Edits to a minibinder against elicitin

Target, elicitin from Oomycota: MKSFAVVAAAACLVAKTFAYSTDPCPADEISKLIAIAVNPALPPCQEASGYTLVPPAGYPSQTQIELMCLTAECHTTISALQALNPSDCVTTFADVSLNVKNITDSFEPACKALGLGRR

Starting binder: NLEAFKEFIEQFIPNIDFEEFLEFFENEVEENAGESHSEEAKKAVERIFDILREIFGDEDPEKEKKLEKAQKKVLKKLEKQ

Backbone model:
């Protein structure tokens, strides 16, 4: 019982300690965001959700996440960005900072947790 | 919002290796344009290259010429598919 509970707690702690880096992104990382800007799914995603991924406007709000989960073009856009393998680093624009890897890692799990996962 | 997008890219211009950026961007833009022949994809490519030419062309006219050549190359590949 104690050993099993310790193993379960350790698994949870490992997930929490995989916090994202606060190091600034090298300039090469923005090319991934620029490449996504040619994806025809991006404009419908931004329009439907109100979230601007390119240029980044910070992290999406809860309402924006919900709208993105309900928008097929947002799933397409985030999957394409995830396929570009964003680095674990912080991009800053207009005094807001965000980690793109955090967004692409978090999107589908957040949709599933809300009961809005892609099927 | 093209002006916000331009401002975002301009933050990184002093630190960008243009030749590395251009080669990476040429390789990735075809994949992210979706199915080749889409008019939306071609418009997106044209719009993005227009912005890049404005940004890098203000800095260096030779970069503007390289971007124009890269745009033609990408659009030609999209039309062939």
């Amino acid at each position: 019982m104690k050993s099993f509970a310790v193993v379960a707690a350790a698994a949870c702690l490992v997930a929490k300690t995989f916090a994202y880096s606060t190091d600034p992104c090298p300039a090469d990382e923005i090319s991934k965001l620029i490449a996504i800007a040619v994806n025809p799914a991006l404009p419908p995603c931004q329009e439907a959700s109100g979230y601007t991924l390119v240029p980044p406007a910070g992290y999406p709000s809860q309402t924006q996440i919900e709208l993105m989960c309900l928008t097929a073009e947002c799933h397409t856009t985030i999957s394409a960005l995830q396929a570009l393998n964003p680095s674990d680093c912080v991009t800053t624009f207009a005094d807001v900072s965000l980690n793109v890897k955090n967004i692409t890692d978090s999107f589908e799990p957040a949709c599933k947790a809300l009961g809005l996962g892609r099927r | 919002n093209l002006e916000a997008f331009k401002e975002f890219i301009e933050q990184f211009i002093p630190n960008i290796d243009f030749e590395e950026f251009l080669e990476f961007f040429e390789n990735e833009v075809e994949e992210n344009a979706g199915e080749s022949h889409s008019e939306e994809a071609k418009k997106a490519v044209e719009r993005i290259f227009d912005i890049l030419r404005e940004i890098f062309g203000d800095e260096d006219p030779e970069k503007e010429k390289k971007l124009e050549k890269a745009q033609k190359k990408v659009l030609k590949k999209l039309e062939k598919q």

All structures and binding effects were predicted by a model, and experiments might show otherwise.

1. The edit A4Y was made in helix 1 of the starting binder, the initial template, where Ala4 only grazed target Pro55 and Phe93. The candidate was a poorer predicted binder and was set aside. It could not be placed reliably on the target, possibly because this edge of the interface lacked room for a tyrosine ring.

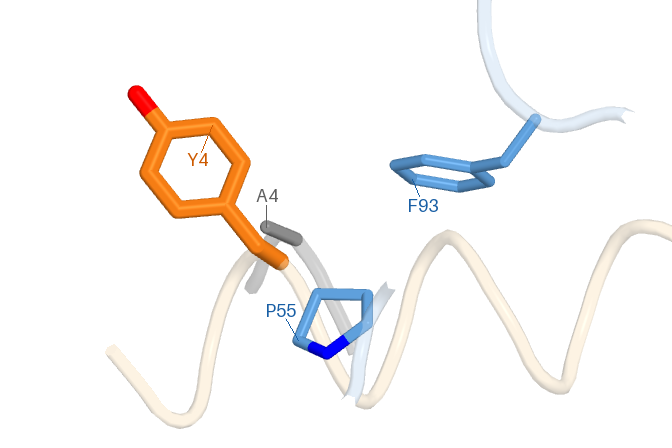
A4Y beside target Pro55 and Phe93, with the old side chain in gray, the new one in orange and target residues in blue. In every panel, a dashed line is a polar contact in that particular model; the discussion ignores those that don't recur across predictions.

2. I48V shortened a helix 3 side chain that rested on target Ala37 and Val38. The edit was computed to be favorable, and this candidate became the template. Val48 kept the same partners, while binder Phe5 and Ile16 lost some packing, so the contacts did not explain the gain.

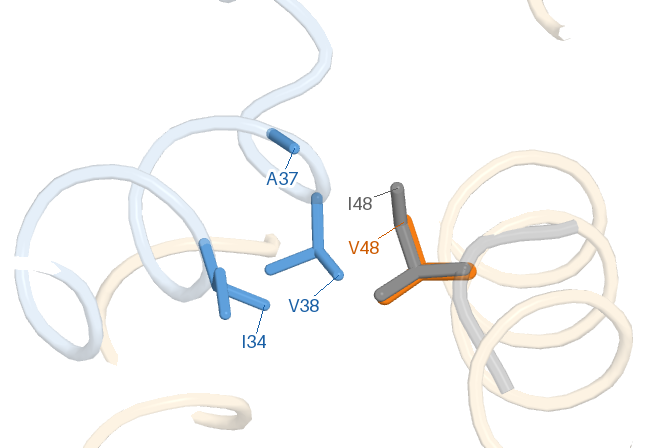
I48V with target Ile34, Ala37 and Val38.

3. In helix 2, A33F replaced an alanine that brushed target Val38 and Pro40. The candidate was predicted to bind more weakly than the template and was dropped. Phe33 lay against target Val38, Asn39 and Pro40, and binder Phe25 also reached Val38. Accommodating the ring may have cost more than the added contact returned.

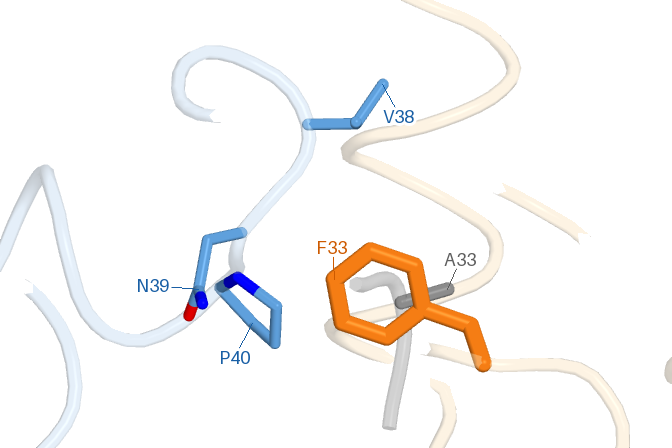
A33F near target Val38, Asn39 and Pro40, with the old binder superimposed on the new pose.

4. E7P changed a helix 1 glutamate lying against target Phe93, and A44D changed a helix 3 alanine touching target Val38. Together they were computed to be strongly unfavorable, and neither was kept. No dependable bound structure emerged. Proline may have disrupted the helix, or aspartate may have brought a charge against a nonpolar surface, but the effects were not separated.

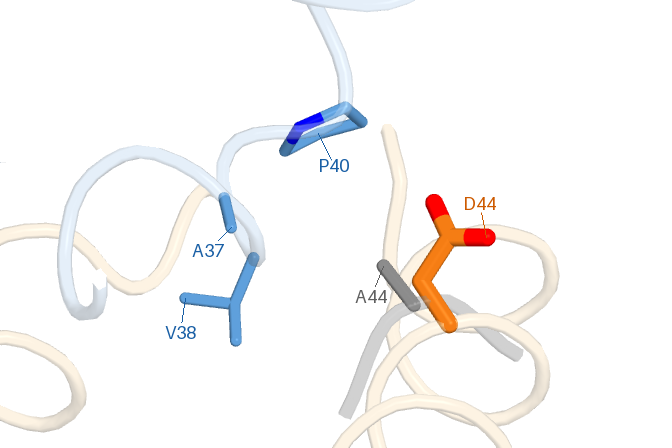
A44D superimposed on the earlier pose, with target Ala37, Val38 and Pro40.

5. A41L enlarged a helix 3 alanine that had no consistent contact with the target. Predicted to bind more tightly, this candidate became the template. Leu41 reached target Pro40, whose nonpolar ring probably suited the longer hydrocarbon side chain. Binder Ile16, Phe24 and Phe25 also gained contact with target Ala27, Ala35 and Val38, respectively.

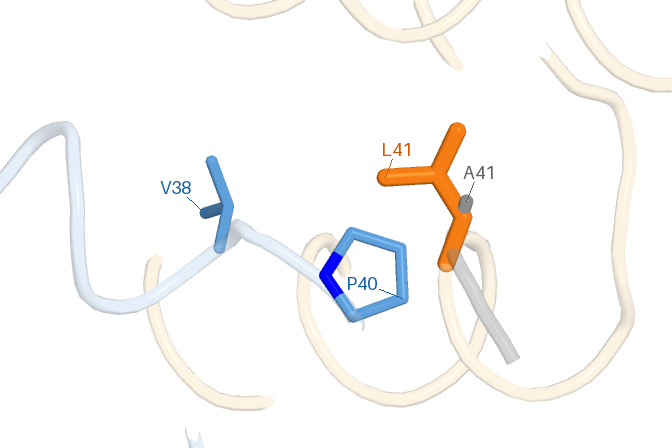
A41L beside target Val38 and Pro40.

6. V29I added a carbon to a helix 2 valine that sat against target Val38. The result was a poorer predicted binder, and the template kept valine. Although larger, Ile29 only skimmed Val38, and binder Phe24 and Glu28 lost touch with target Ala35, suggesting that the extra bulk altered how the helix was seated.

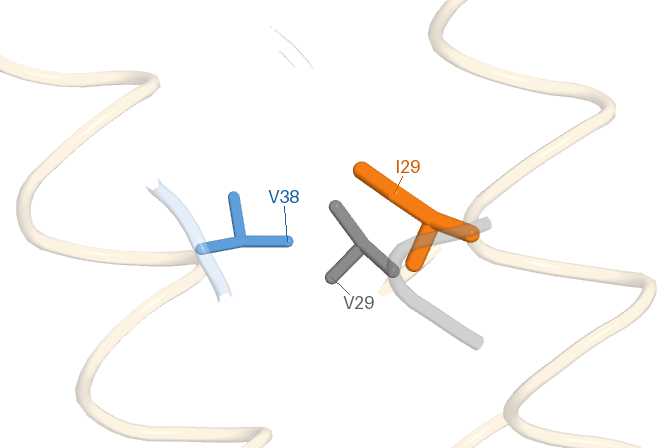
V29I next to target Val38.

7. F12Y altered a helix 1 ring resting on target Ala27 and Ile30, while N32M replaced a helix 2 asparagine at the fringe of target Val38 and Asn39. The pair was computed to be favorable and was carried forward. Tyr12 preserved the packing and added a hydrogen bond to the backbone of target Thr92, and Met32 settled against Val38. Either the hydroxyl or the added nonpolar contact could have been responsible.

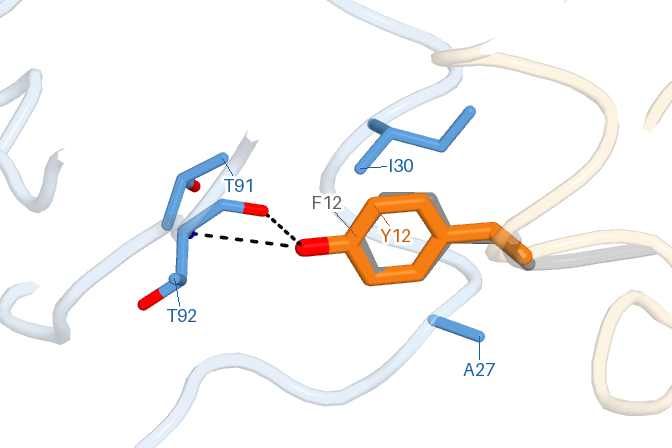
F12Y with target Ala27, Ile30, Thr91 and Thr92.

8. F25M removed a helix 2 ring that covered target Ile34, Ala35 and Val38. The candidate was predicted to bind much more weakly and was not retained. Its position on the target was uncertain. In this template, flexible methionine apparently could not replace the broad, rigid ring on that hydrophobic patch.

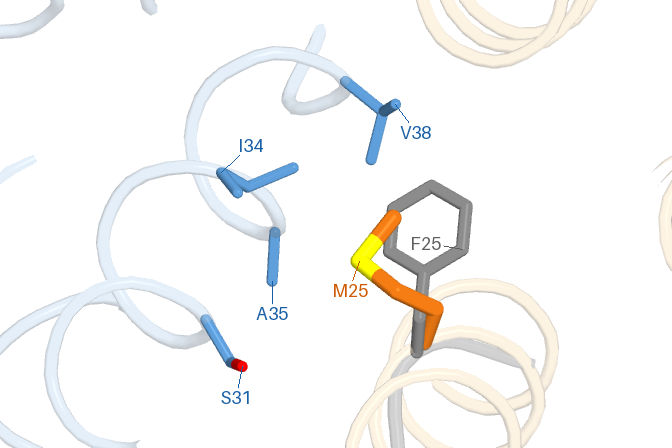
F25M with target Ser31, Ile34, Ala35 and Val38.

9. F8L was combined with V29E. Binder Phe8, in helix 1, nestled among target Ile30, Leu33, Pro55, Pro56, Thr91 and Phe93, and binder Val29, in helix 2, touched target Val38. This was a far poorer predicted binder, leaving the template unchanged. No reliable complex was obtained. Leucine may have underfilled the pocket, and glutamate may have been poorly suited to the nonpolar Val38.

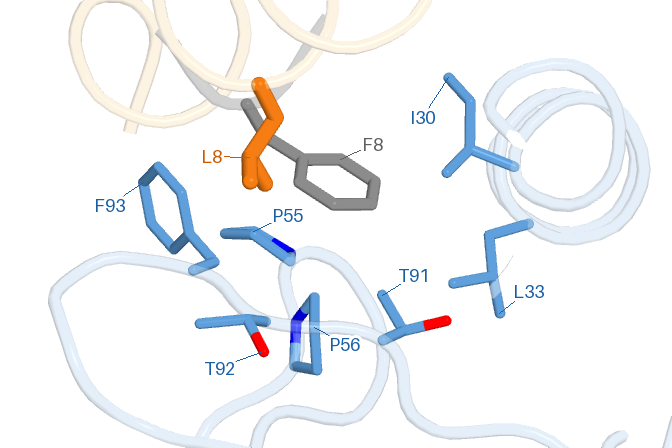
F8L superimposed on the earlier pose, with target Ile30, Leu33, Pro55, Pro56, Thr91 and Phe93.

10. E7W put a large aromatic group in helix 1, where glutamate had leaned on target Phe93. The edit was computed to be strongly unfavorable and was discarded. The binding geometry was left unresolved, so no contacts could explain the loss, though a rigid indole may have been hard to fit beside the target strand.

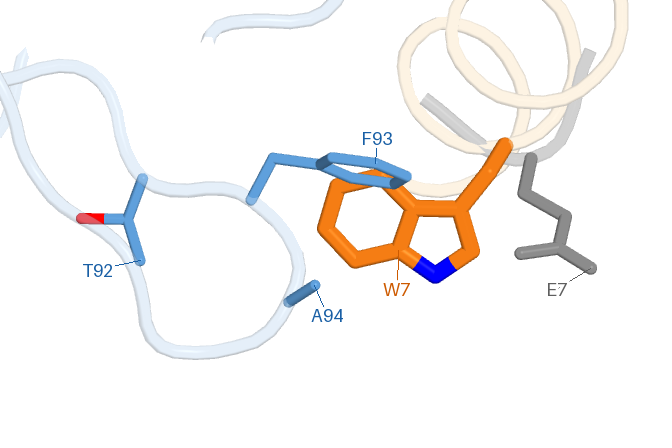
E7W superimposed on the earlier pose, with target Thr92, Phe93 and Ala94.

11. I9V trimmed a helix 1 residue touching target Ile34, and A44R lengthened the helix 3 residue on target Val38. The candidate was a better predicted binder and became the template. Val9 still met Ile34, now joined by binder Leu52. Arg44 lay along target Val38, Pro40 and Pro43 and hydrogen-bonded to the backbone of target Ala37. Its long aliphatic stem and polar tip plausibly suited this site, although neither edit was tested alone.

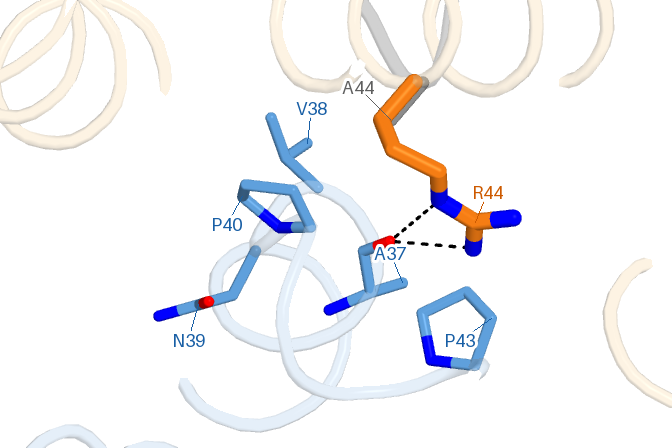
A44R with target Ala37, Val38, Asn39, Pro40 and Pro43.

12. A4V introduced a branched side chain in helix 1, where Ala4 by now rested on target Pro55. Predicted binding was essentially unchanged, and the template kept alanine. Val4 touched target Phe93 as well as Pro55, suggesting that this edge tolerated modest bulk without rewarding it.

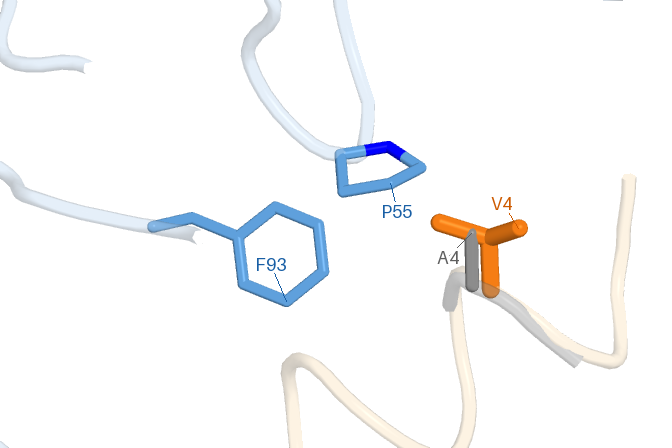
A4V beside target Pro55 and Phe93.

13. Y12I replaced the helix 1 tyrosine that contacted target Ala27 and Ile30 and bonded to the Thr92 backbone, while L41R replaced the helix 3 leucine on target Pro40. The candidate was predicted to bind far more weakly and was dropped. Arg41 still touched Pro40. Ile12 met target Ile30 and Ile34, but the hydrogen bonds from binder positions 11 and 12 to Thr92 disappeared. A loosened hold on that strand was a likely cause, though arginine may have contributed.

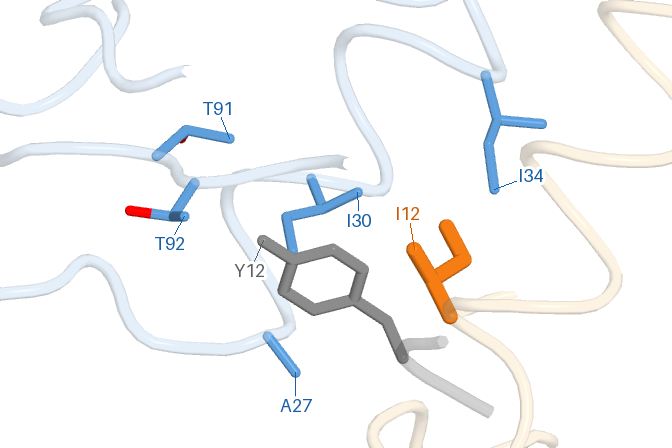
Y12I with target Ala27, Ile30, Ile34, Thr91 and Thr92.

14. F25M, S36F and I55V were made together. Binder Phe25, in helix 2, covered target Ile34, Ala35 and Val38, whereas binder Ser36, in a loop, and Ile55, in helix 3, had no lasting target contact. The combination was computed to be favorable and entered the template. Met25 retained Ile34 and Ala35, Phe36 spread over target Asn39, Pro40, Ala41 and Thr76, and Val55 remained unengaged. Since F25M alone had been strongly unfavorable in an earlier template, the new loop contacts may have compensated for the missing ring.

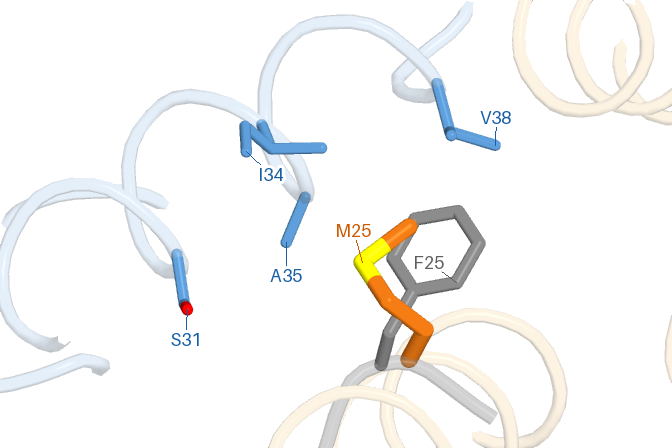
F25M with target Ser31, Ile34, Ala35 and Val38.

15. F8V removed the helix 1 ring from the pocket around target Ile30, Pro55 and Phe93, and F36T removed the loop ring from target Asn39, Pro40, Ala41 and Thr76. A much poorer predicted binder resulted, and the template kept both rings. The candidate had no well-defined placement. The short, branched replacements probably covered too little surface, although their separate costs were unknown.

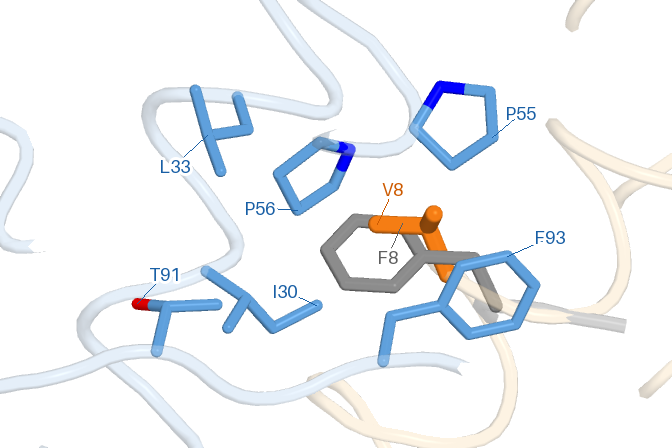
F8V superimposed on the earlier pose, with target Ile30, Leu33, Pro55, Pro56, Thr91 and Phe93.

16. E7R reversed the charge of the helix 1 residue beside target Phe93. The edit was computed to be roughly neutral and was not adopted. Arg7 made the same contact, suggesting that a flexible aliphatic stem mattered more here than the sign of the charge.

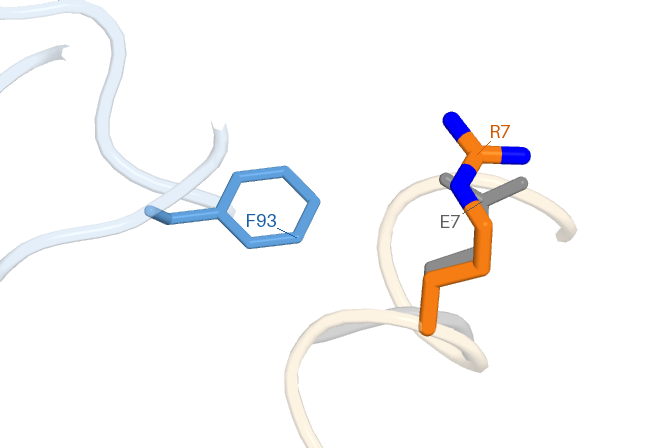
E7R next to target Phe93.

17. F24S placed a small polar residue in helix 2, where phenylalanine had spanned target Ser31, Lys32, Ala35 and Leu84. The candidate was predicted to bind much more weakly and was set aside. Ser24 scarcely reached Ala35. Binder Tyr12 and Ile16 also lost target Ala27, and binder Asp17 lost its backbone hydrogen bond to target Asp28, so the ring probably helped seat the neighboring interface too.

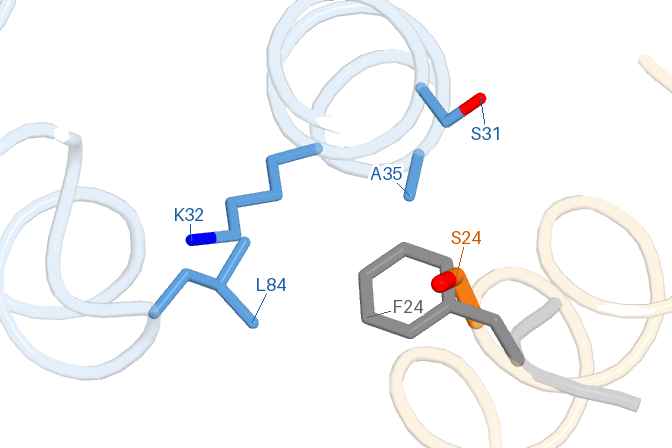
F24S with target Ser31, Lys32, Ala35 and Leu84.

The best design overall was candidate 14, a far better predicted binder than the starting sequence. It carried I9V, F12Y, F25M, N32M, S36F, A41L, A44R, I48V and I55V.

Final binder: NLEAFKEFVEQYIPNIDFEEFLEFMENEVEEMAGEFHSEELKKRVERVFDILREVFGDEDPEKEKKLEKAQKKVLKKLEKQ

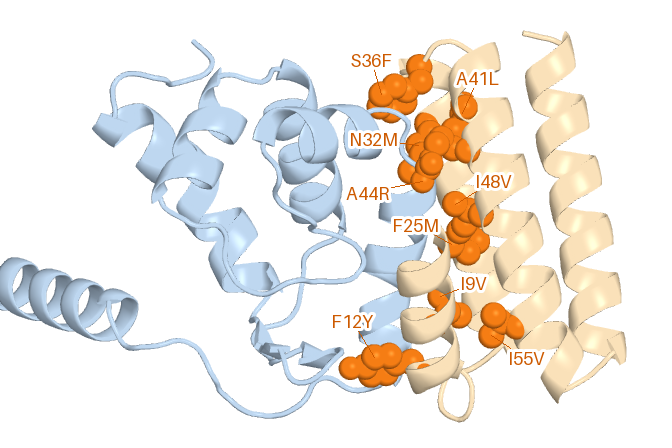
The final complex, with the target in pale blue, the binder in pale orange and side chains that differ from the start as orange spheres.

The predictions favored a largely hydrophobic binder face along target Ile30, Ile34, Ala35 and Val38. Aromatic rings suited binder position 24 and, judging from combined edits, position 8 in the pocket and position 36 on the target's Pro40 loop. Valine was preferred to isoleucine at binder positions 29 and 48, and leucine to alanine at 41. Binder Gln11, Tyr12 and Arg44 supplied hydrogen bonds to the target backbone, and Met32 added nonpolar cover, though their individual contributions were not isolated. Position 25 suited phenylalanine and accepted methionine only alongside S36F and I55V.

The predictions disfavored large rings at binder positions 4, 7 and 33 and a small polar residue at 24. With less certainty, because the edits were paired, they also disfavored smaller side chains at 8, 12 and 36, proline at 7, and acidic residues at 29 or 44, facing target Val38.